# Shaping a minibinder against a bacterial NIPSNAP protein

A tryptophan, the bulkiest of side chains, sits on a helix of our target, a bacterial NIPSNAP protein, at a site that mixes greasy and charged residues. A 63-residue minibinder lays two helices across it. Every structure and binding effect described here is a computational prediction, not a measurement.

Target: MGEQGKTNIVAMWTATTPEQVDEGDRIFRSHAKWMEGHSRSGDTALLSYRISKGPRLTNPLDPSSERTGDTIFVLSEIYETPAGVTEHWRLATETWEDFPAFLDWSRDCGISTLHSGTVEHALW

Starting binder: SRNHTPEELGRLERGSQFLRVLGAPIRMMIEGADPEDEDDMRAIRKAMRYYRAHLEEYLELAS

Predicted starting complex, target first:
């Protein structure tokens, strides 16, 4: 059961201007590179990291519906335990050079989170 | 205080949601901290400075 029982951060942003899309692209290139240094062992281990990007649709239940012009970014991180989430935020605050820009961008785009969820089901 | 444009109201809504979101990791850091650990306390103080700055920007927009 792979990641079942592990701790998950999920966040979603909606970028509504080309400038916000470009900044999102820059932020997540920086974030992905910075995350390469996160520990992969022990109680704080990072187990999975994904950034996805796609158009916001006028009907989210119909993938062939028209695009609004907005772009959605989704981040999903899975940690061994909740201590990994705490350590992640400590490290971001102290060591990620783009953390202030990430905070500004998140405020401006709007952010929704599953901040510290449990992976209730995992296949394979 | 004044009436806000629809655009300003949207910014206020996103700002209030952002402050709620940012508060959660700060609470987690506080709850998990060893108060004798200078690294933990330094991180908390730095995160609180970011939070305060964003709160002040929000209150300015709301005024």
């Amino acid at each position: 059961m792979g990641e079942q029982g592990k701790t998950n951060i999920v966040a979603m942003w909606t970028a509504t201007t080309p400038e916000q899309v470009d900044e999102g692209d820059r932020i997540f290139r920086s974030h992905a590179k910075w995350m390469e240094g996160h520990s992969r062992s022990g109680d704080t281990a990072l187990l999975s990291y994904r950034i996805s990007k796609g158009p916001r649709l006028t009907n989210p239940l119909d993938p062939s519906s028209e695009r609004t012009g907005d772009t959605i970014f989704v981040l999903s991180e899975i940690y061994e335990t909740p201590a990994g989430v705490t350590e992640h935020w400590r490290l971001a605050t102290e060591t990620w050079e783009d953390f202030p820009a990430f905070l500004d961008w998140s405020r401006d785009c709007g952010i929704s989170t599953l901040h510290s969820g449990t992976v209730e089901h995992a296949l394979w | 205080s004044r009436n806000h444009t629809p655009e300003e109201l949207g910014r206020l809504e996103r700002g209030s949601q952002f402050l709620r979101v940012l508060g959660a990791p700060i609470r987690m850091m506080i709850e998990g901290a060893d108060p004798e650990d200078e690294d933990d306390m330094r991180a908390i103080r730095k995160a609180m400075r970011y939070y305060r700055a964003h709160l002040e920007e929000y209150l300015e927009l709301a005024s």

All mutations are in the binder, and every residue numbered above 63 belongs to the target. Each mutant is built on, and compared with, the best design so far: the working design.

## 1. Aspartate 39 to glutamate, histidine 54 to glutamate

The binder's Asp39 grazes the target's Arg90, while His54 lies against Leu103 and Asp104 and hydrogen-bonds to Arg107. The pair is predicted to be severely damaging. No reliable pose emerges, though a glutamate might be repelled by Asp104.

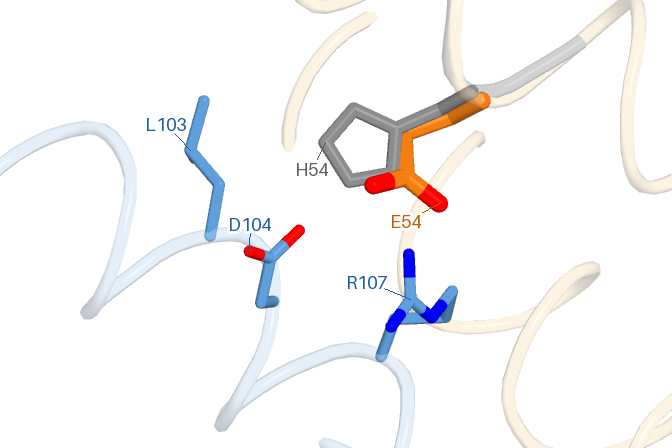
Histidine 54 (gray) to glutamate (orange), overlaid on the earlier pose, with target Leu103, Asp104 and Arg107 (blue). Here and below, any dashes link polar atoms that lie close in one sampled model; the discussion ignores those that don't recur across predictions.

## 2. Alanine 24 to glycine, histidine 54 to tyrosine

Ala24 rests on the target's His115, and His54 spans Leu103, Asp104 and Arg107. Predicted affinity is higher, and this becomes the working design. Gly24 makes no steady contact. Tyr54 still covers Leu103 and Arg107 and hydrogen-bonds to Asp104's side chain and backbone, a plausible source of the gain.

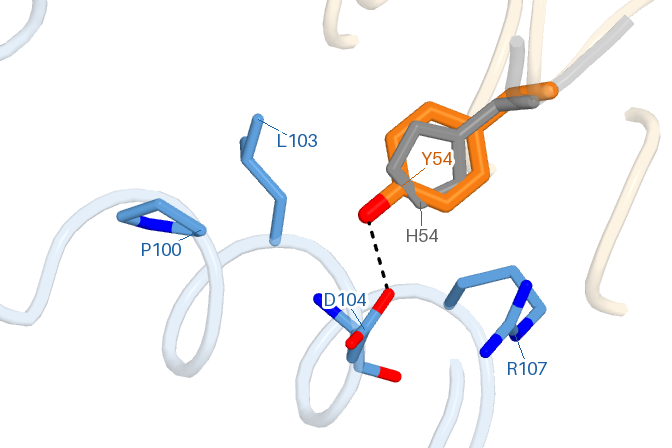
Histidine 54 to tyrosine, with target Pro100, Leu103, Asp104 and Arg107.

## 3. Leucine 22 to phenylalanine, tyrosine 54 to leucine

Leu22 brushes Leu103, and Tyr54 bonds to Asp104. This mutant underperforms badly in silico. Phe22 reaches Phe99 and Leu103, but Leu54 keeps only Arg107, and the binder's Arg14 and Val21 lose packing. Leucine's inability to replace the tyrosine's hydrogen bonds may contribute.

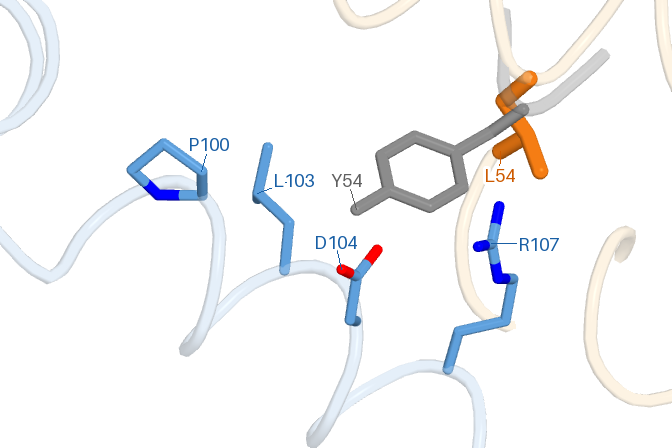
Tyrosine 54 to leucine, with target Leu103, Asp104 and Arg107.

## 4. Alanine 43 to leucine, glutamate 57 to aspartate

Ala43 sits against Arg90 and Glu94, and Glu57 forms a salt bridge with Arg107. The mutations are predicted to be tolerated, but are not kept. Leu43 adds Thr93 to no evident benefit, while Asp57 preserves the bridge, suggesting that a shorter acid suffices.

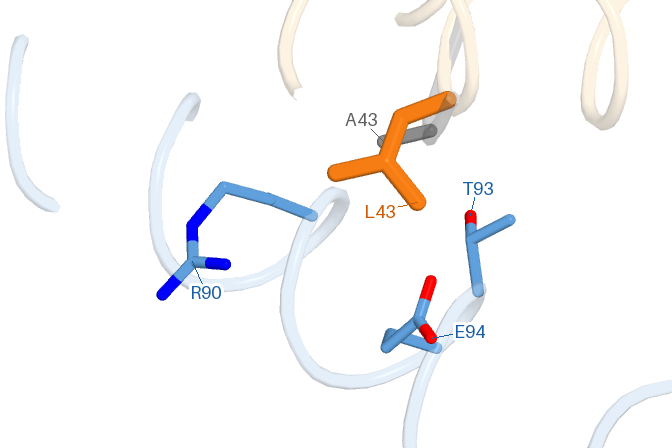
Alanine 43 to leucine, with target Arg90, Thr93 and Glu94.

## 5. Lysine 46 to glutamine, glutamate 57 to tyrosine

Lys46 hydrogen-bonds to Thr93's backbone, and Glu57 pairs with Arg107. Predicted affinity is much lower. Gln46 touches Thr93 without bonding, Tyr57 only skims Arg107, and the binder's Arg14 lets go of Asp108 through Gly110. The missing polar links probably account for the drop.

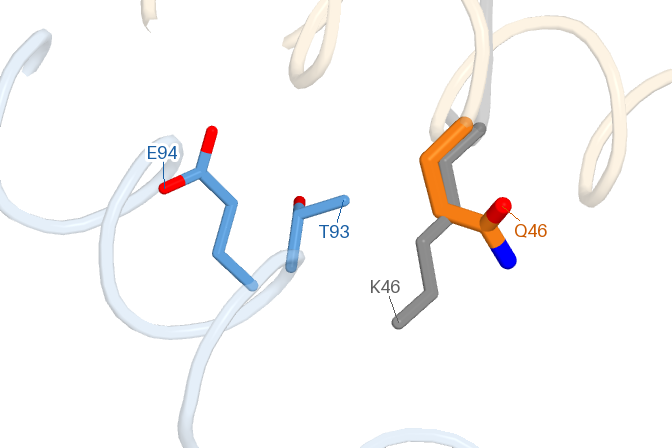
Lysine 46 to glutamine, with target Thr93 and Glu94.

## 6. Proline 25 to leucine, tyrosine 54 to asparagine

Pro25 nestles against Trp89 and His115, and Tyr54 against Leu103 and Arg107. Together the mutations are predicted to be very harmful. The binder cannot be placed with confidence, so contacts offer no explanation, but asparagine may be too small to replace the ring.

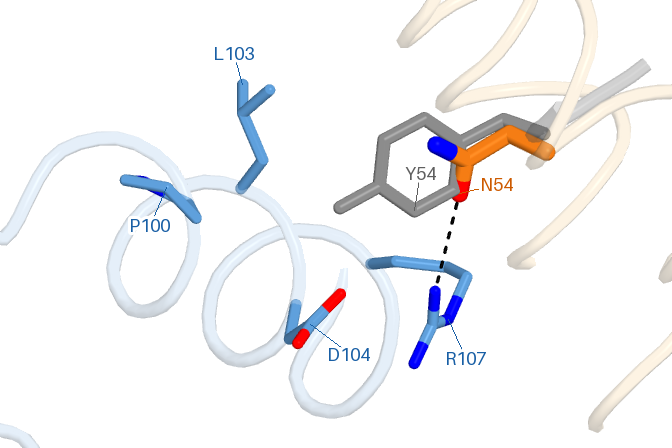
Tyrosine 54 to asparagine, with target Leu103, Asp104 and Arg107.

## 7. Glutamine 17 to asparagine, alanine 43 to lysine

Gln17 hydrogen-bonds to the backbone of Ile111, on a target strand, and Ala43 touches Arg90 and Glu94. The mutant underperforms in silico. Asn17 keeps the bond, whereas Lys43 brings a positive charge close to Arg90, making repulsion a likely cause.

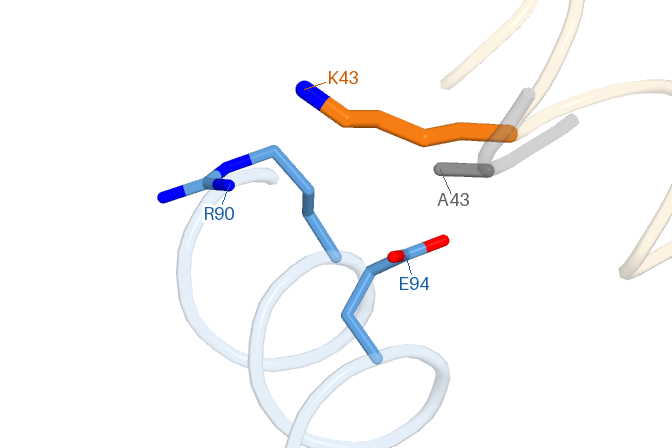
Alanine 43 to lysine, with target Arg90 and Glu94.

## 8. Phenylalanine 18 to tryptophan, tyrosine 50 to isoleucine

Phe18 contacts Leu103, Ser106 and Arg107, while Tyr50 covers Phe99, Pro100 and Leu103. The combination is predicted to be damaging. Trp18 keeps the same partners, but Ile50 reaches only Phe99, and the binder's Arg14 loses its hold. Poorer coverage of the greasy patch could be responsible, as could tryptophan's bulk.

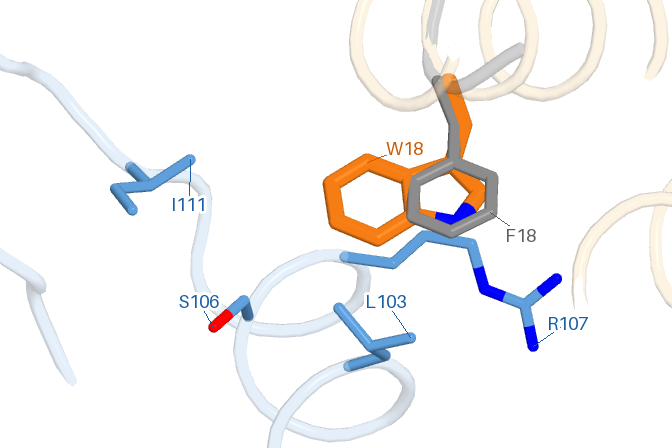
Phenylalanine 18 to tryptophan, the old binder overlaid on the new pose, with target Leu103, Ser106, Arg107 and Ile111.

## 9. Proline 25 to isoleucine, aspartate 40 to glycine

Pro25 meets Trp89 and His115, and Asp40 hardly reaches Arg90. These mutations are predicted to be advantageous, and both join the working design. Ile25 retains proline's partners, the binder's Met29 gains Trp89, and Gly40 stays marginal. Isoleucine may help by offering a hydrophobic surface without proline's disruption of helical hydrogen bonding.

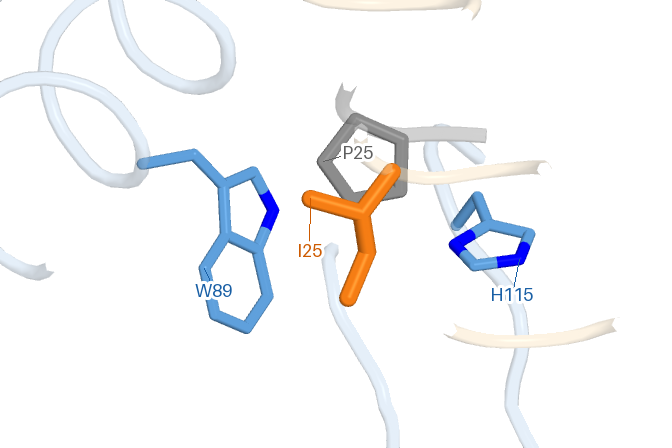
Proline 25 to isoleucine, with target Trp89 and His115.

## 10. Glycine 32 to alanine, arginine 42 to aspartate

Gly32 grazes Thr86, and Arg42 forms a salt bridge with Glu94. Predicted affinity is about level, so the working design stands. Ala32 settles onto Thr86 and the binder's Phe18 gains Ile111, but Asp42 loses the bridge. The effects may cancel, or each may be small.

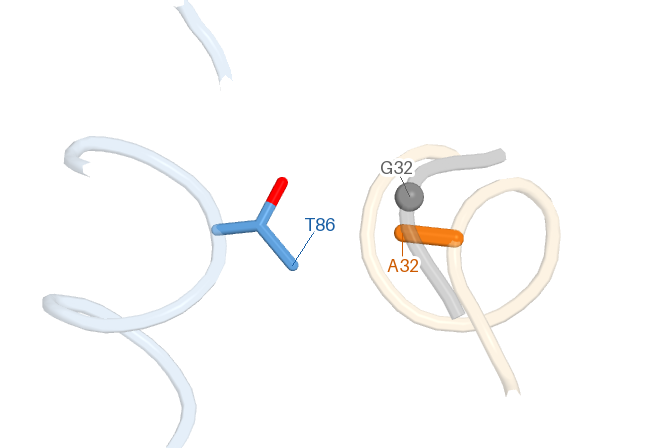
Glycine 32 to alanine, with target Thr86.

## 11. Arginine 14 to proline, tyrosine 54 to arginine

Arg14 bonds to Asp108's backbone and lies along Cys109 and Gly110, while Tyr54 engages Leu103, Asp104 and Arg107. The mutant underperforms by a wide margin in silico, with no dependable pose. Proline could distort the first helix, and Arg54 could repel Arg107.

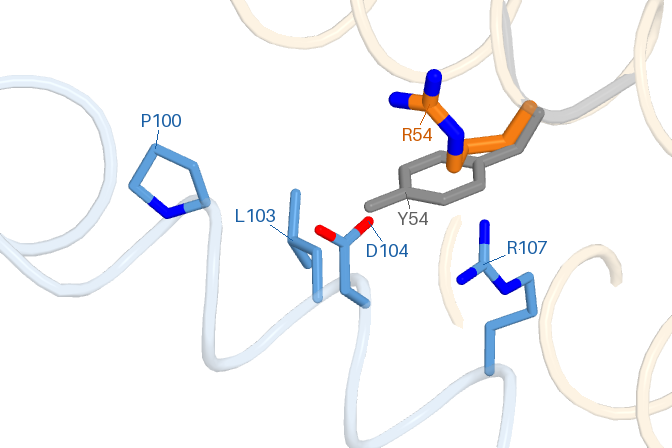
Tyrosine 54 to arginine, overlaid on the earlier pose, with target Leu103, Asp104 and Arg107.

## 12. Arginine 42 to tyrosine, tyrosine 54 to histidine

Arg42 pairs with Glu94, and Tyr54 bonds to Asp104. Predicted affinity is lower. Tyr42 touches Glu94 without a salt bridge, and His54 bonds to Arg107 instead of Asp104. Since mutant 10 loses the same bridge at no net cost, histidine is the likelier cause.

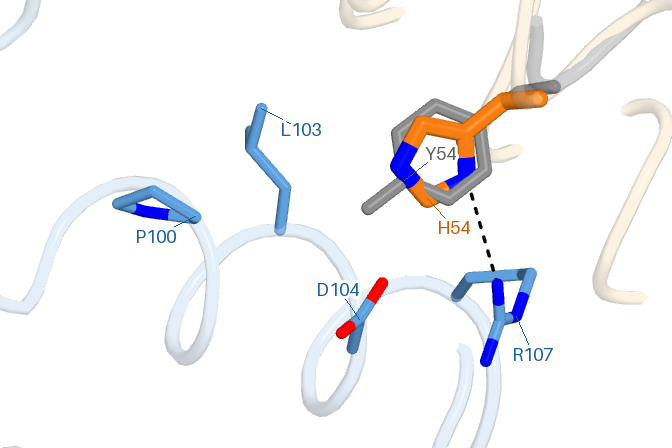
Tyrosine 54 to histidine, with target Leu103, Asp104 and Arg107.

## 13. Glycine 24 to serine, alanine 43 to arginine

Gly24 brushes His115, and Ala43 abuts Arg90 and Glu94. The pair is predicted to be harmful. Both positions keep their partners and the binder's Gly32 gains a backbone bond to Arg90, so contacts don't explain the loss. As in mutant 7, positive charge near Arg90 is a suspect.

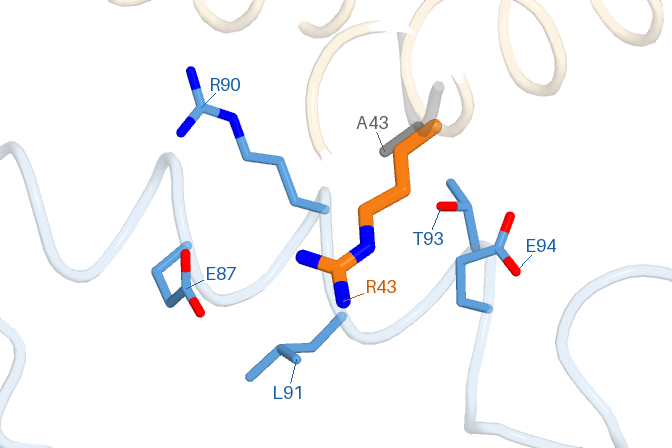
Alanine 43 to arginine, with target Glu87, Arg90 and Glu94.

## 14. Glycine 32 to tyrosine, glutamate 57 to aspartate

Gly32 skims Thr86, and Glu57 bridges to Arg107. The mutations are predicted to be harmless, though neither is carried forward. Tyr32 reaches Pro82 and Thr86, and Asp57 holds the bridge. Extra contact at this edge seems to add little.

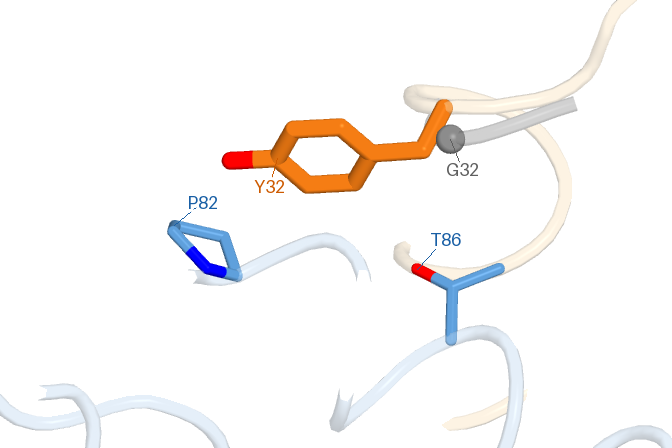
Glycine 32 to tyrosine, with target Pro82 and Thr86.

## 15. Glycine 32 to alanine, glycine 40 to methionine

Gly32 and Gly40 make only glancing contact with Thr86 and Arg90, respectively. This mutant outperforms the working design in silico and replaces it. Ala32 meets Thr86, and Met40 stretches across Thr86 and Arg90. Alanine brings no net gain in mutant 10, which hints at methionine, although replacing either glycine may also steady its helix.

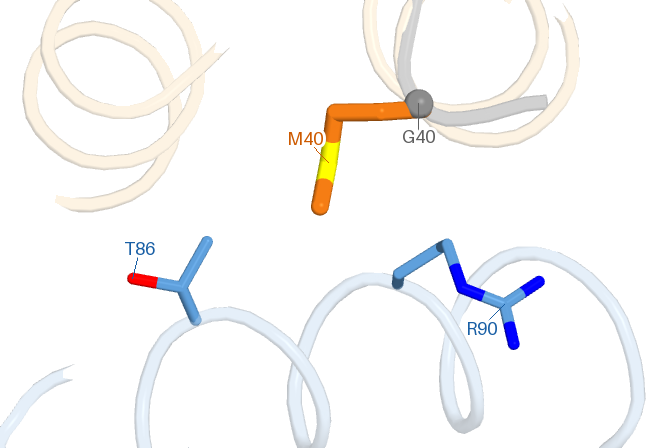
Glycine 40 to methionine, with target Thr86 and Arg90.

## 16. Methionine 40 to glutamine, tyrosine 50 to valine

Met40 lies on Thr86 and Arg90, and Tyr50 on Phe99, Pro100 and Leu103. Predicted affinity comes out lower. Gln40 merely brushes Arg90, and Val50 scarcely reaches Leu103, so lost packing at either position could explain it.

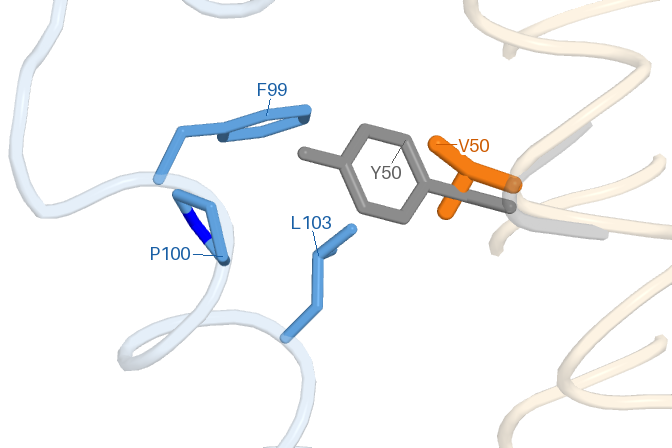
Tyrosine 50 to valine, with target Phe99, Pro100 and Leu103.

## 17. Methionine 40 to aspartate, tyrosine 54 to histidine

Met40 covers Thr86 and Arg90, and Tyr54 bonds to Asp104. Restoring both starting residues is predicted to be damaging. Asp40 gives up the packing, and His54 bonds to Arg107 in place of Asp104, probably undoing earlier gains.

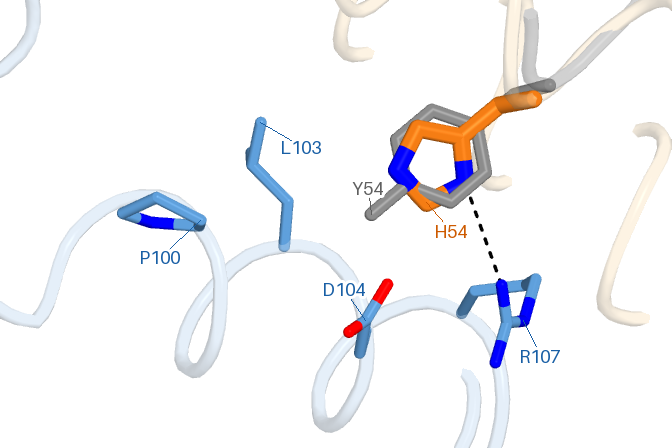
Tyrosine 54 to histidine, with target Pro100, Leu103, Asp104 and Arg107.

## 18. Phenylalanine 18 to leucine, methionine 48 to glutamine

Phe18 touches Leu103, Ser106, Arg107 and Ile111, while Met48 has no consistent target partner. Predicted affinity is essentially unchanged, and the working design stays. Leu18 holds only Leu103 and Arg107, and Gln48 remains uninvolved. New packing by the binder's Gln17 and Met28 may compensate.

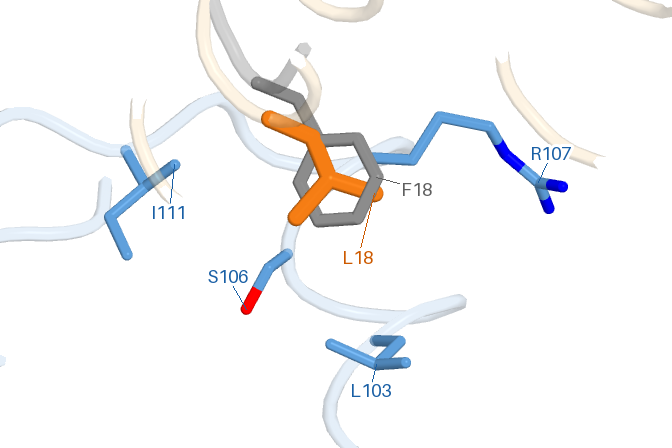
Phenylalanine 18 to leucine, with target Leu103, Ser106, Arg107 and Ile111.

## 19. Isoleucine 25 to valine, alanine 43 to leucine

Ile25 presses on Trp89 and His115, and Ala43 on Arg90 and Glu94. In silico, the mutant underperforms. Val25 keeps its partners and Leu43 adds Thr93, but the binder's Met29, Met40 and Tyr50 lose Trp89, Thr86 and Pro100, respectively. Leu43 appears tolerated in mutant 4, so the smaller valine may be responsible, though the surrounding residues have since changed.

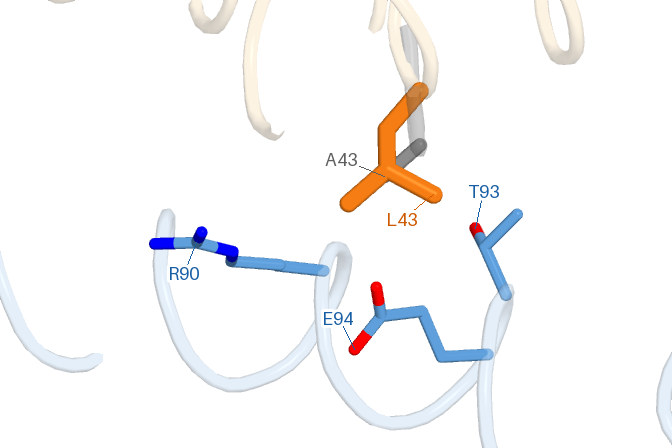
Alanine 43 to leucine, with target Arg90, Thr93 and Glu94.

## What this target wants

The best design is mutant 15, with far higher predicted affinity than the start. It carries Gly24, Ile25, Ala32, Met40 and Tyr54.

Final binder: SRNHTPEELGRLERGSQFLRVLGGIIRMMIEAADPEDEDMMRAIRKAMRYYRAYLEEYLELAS

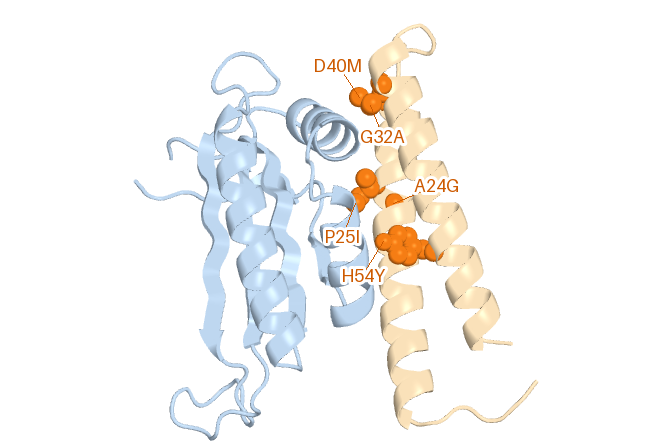
The final complex, with the target pale blue, the binder pale orange and side chains that differ from the start as orange spheres.

Because the mutations come in pairs, preferences at single positions are inferences. Over the target's Phe99, Pro100, Leu103 and Arg107, the predictions favor aromatic rings: tyrosine at binder position 50, and another at 54 that also hydrogen-bonds to Asp104. Around Thr86, Trp89 and Arg90, they favor hydrophobic packing from isoleucine at 25 and methionine at 40, accompanied by alanine at 32.

They also favor keeping the polar links, with Arg14, Gln17 and Lys46 bonding to the target's backbone and either acid at 57 facing Arg107. Positions 18, 32 and 42 appear more forgiving. The choices to avoid, by these predictions, are positive charge at 43, smaller branched side chains at 50, and charged or smaller replacements for Tyr54.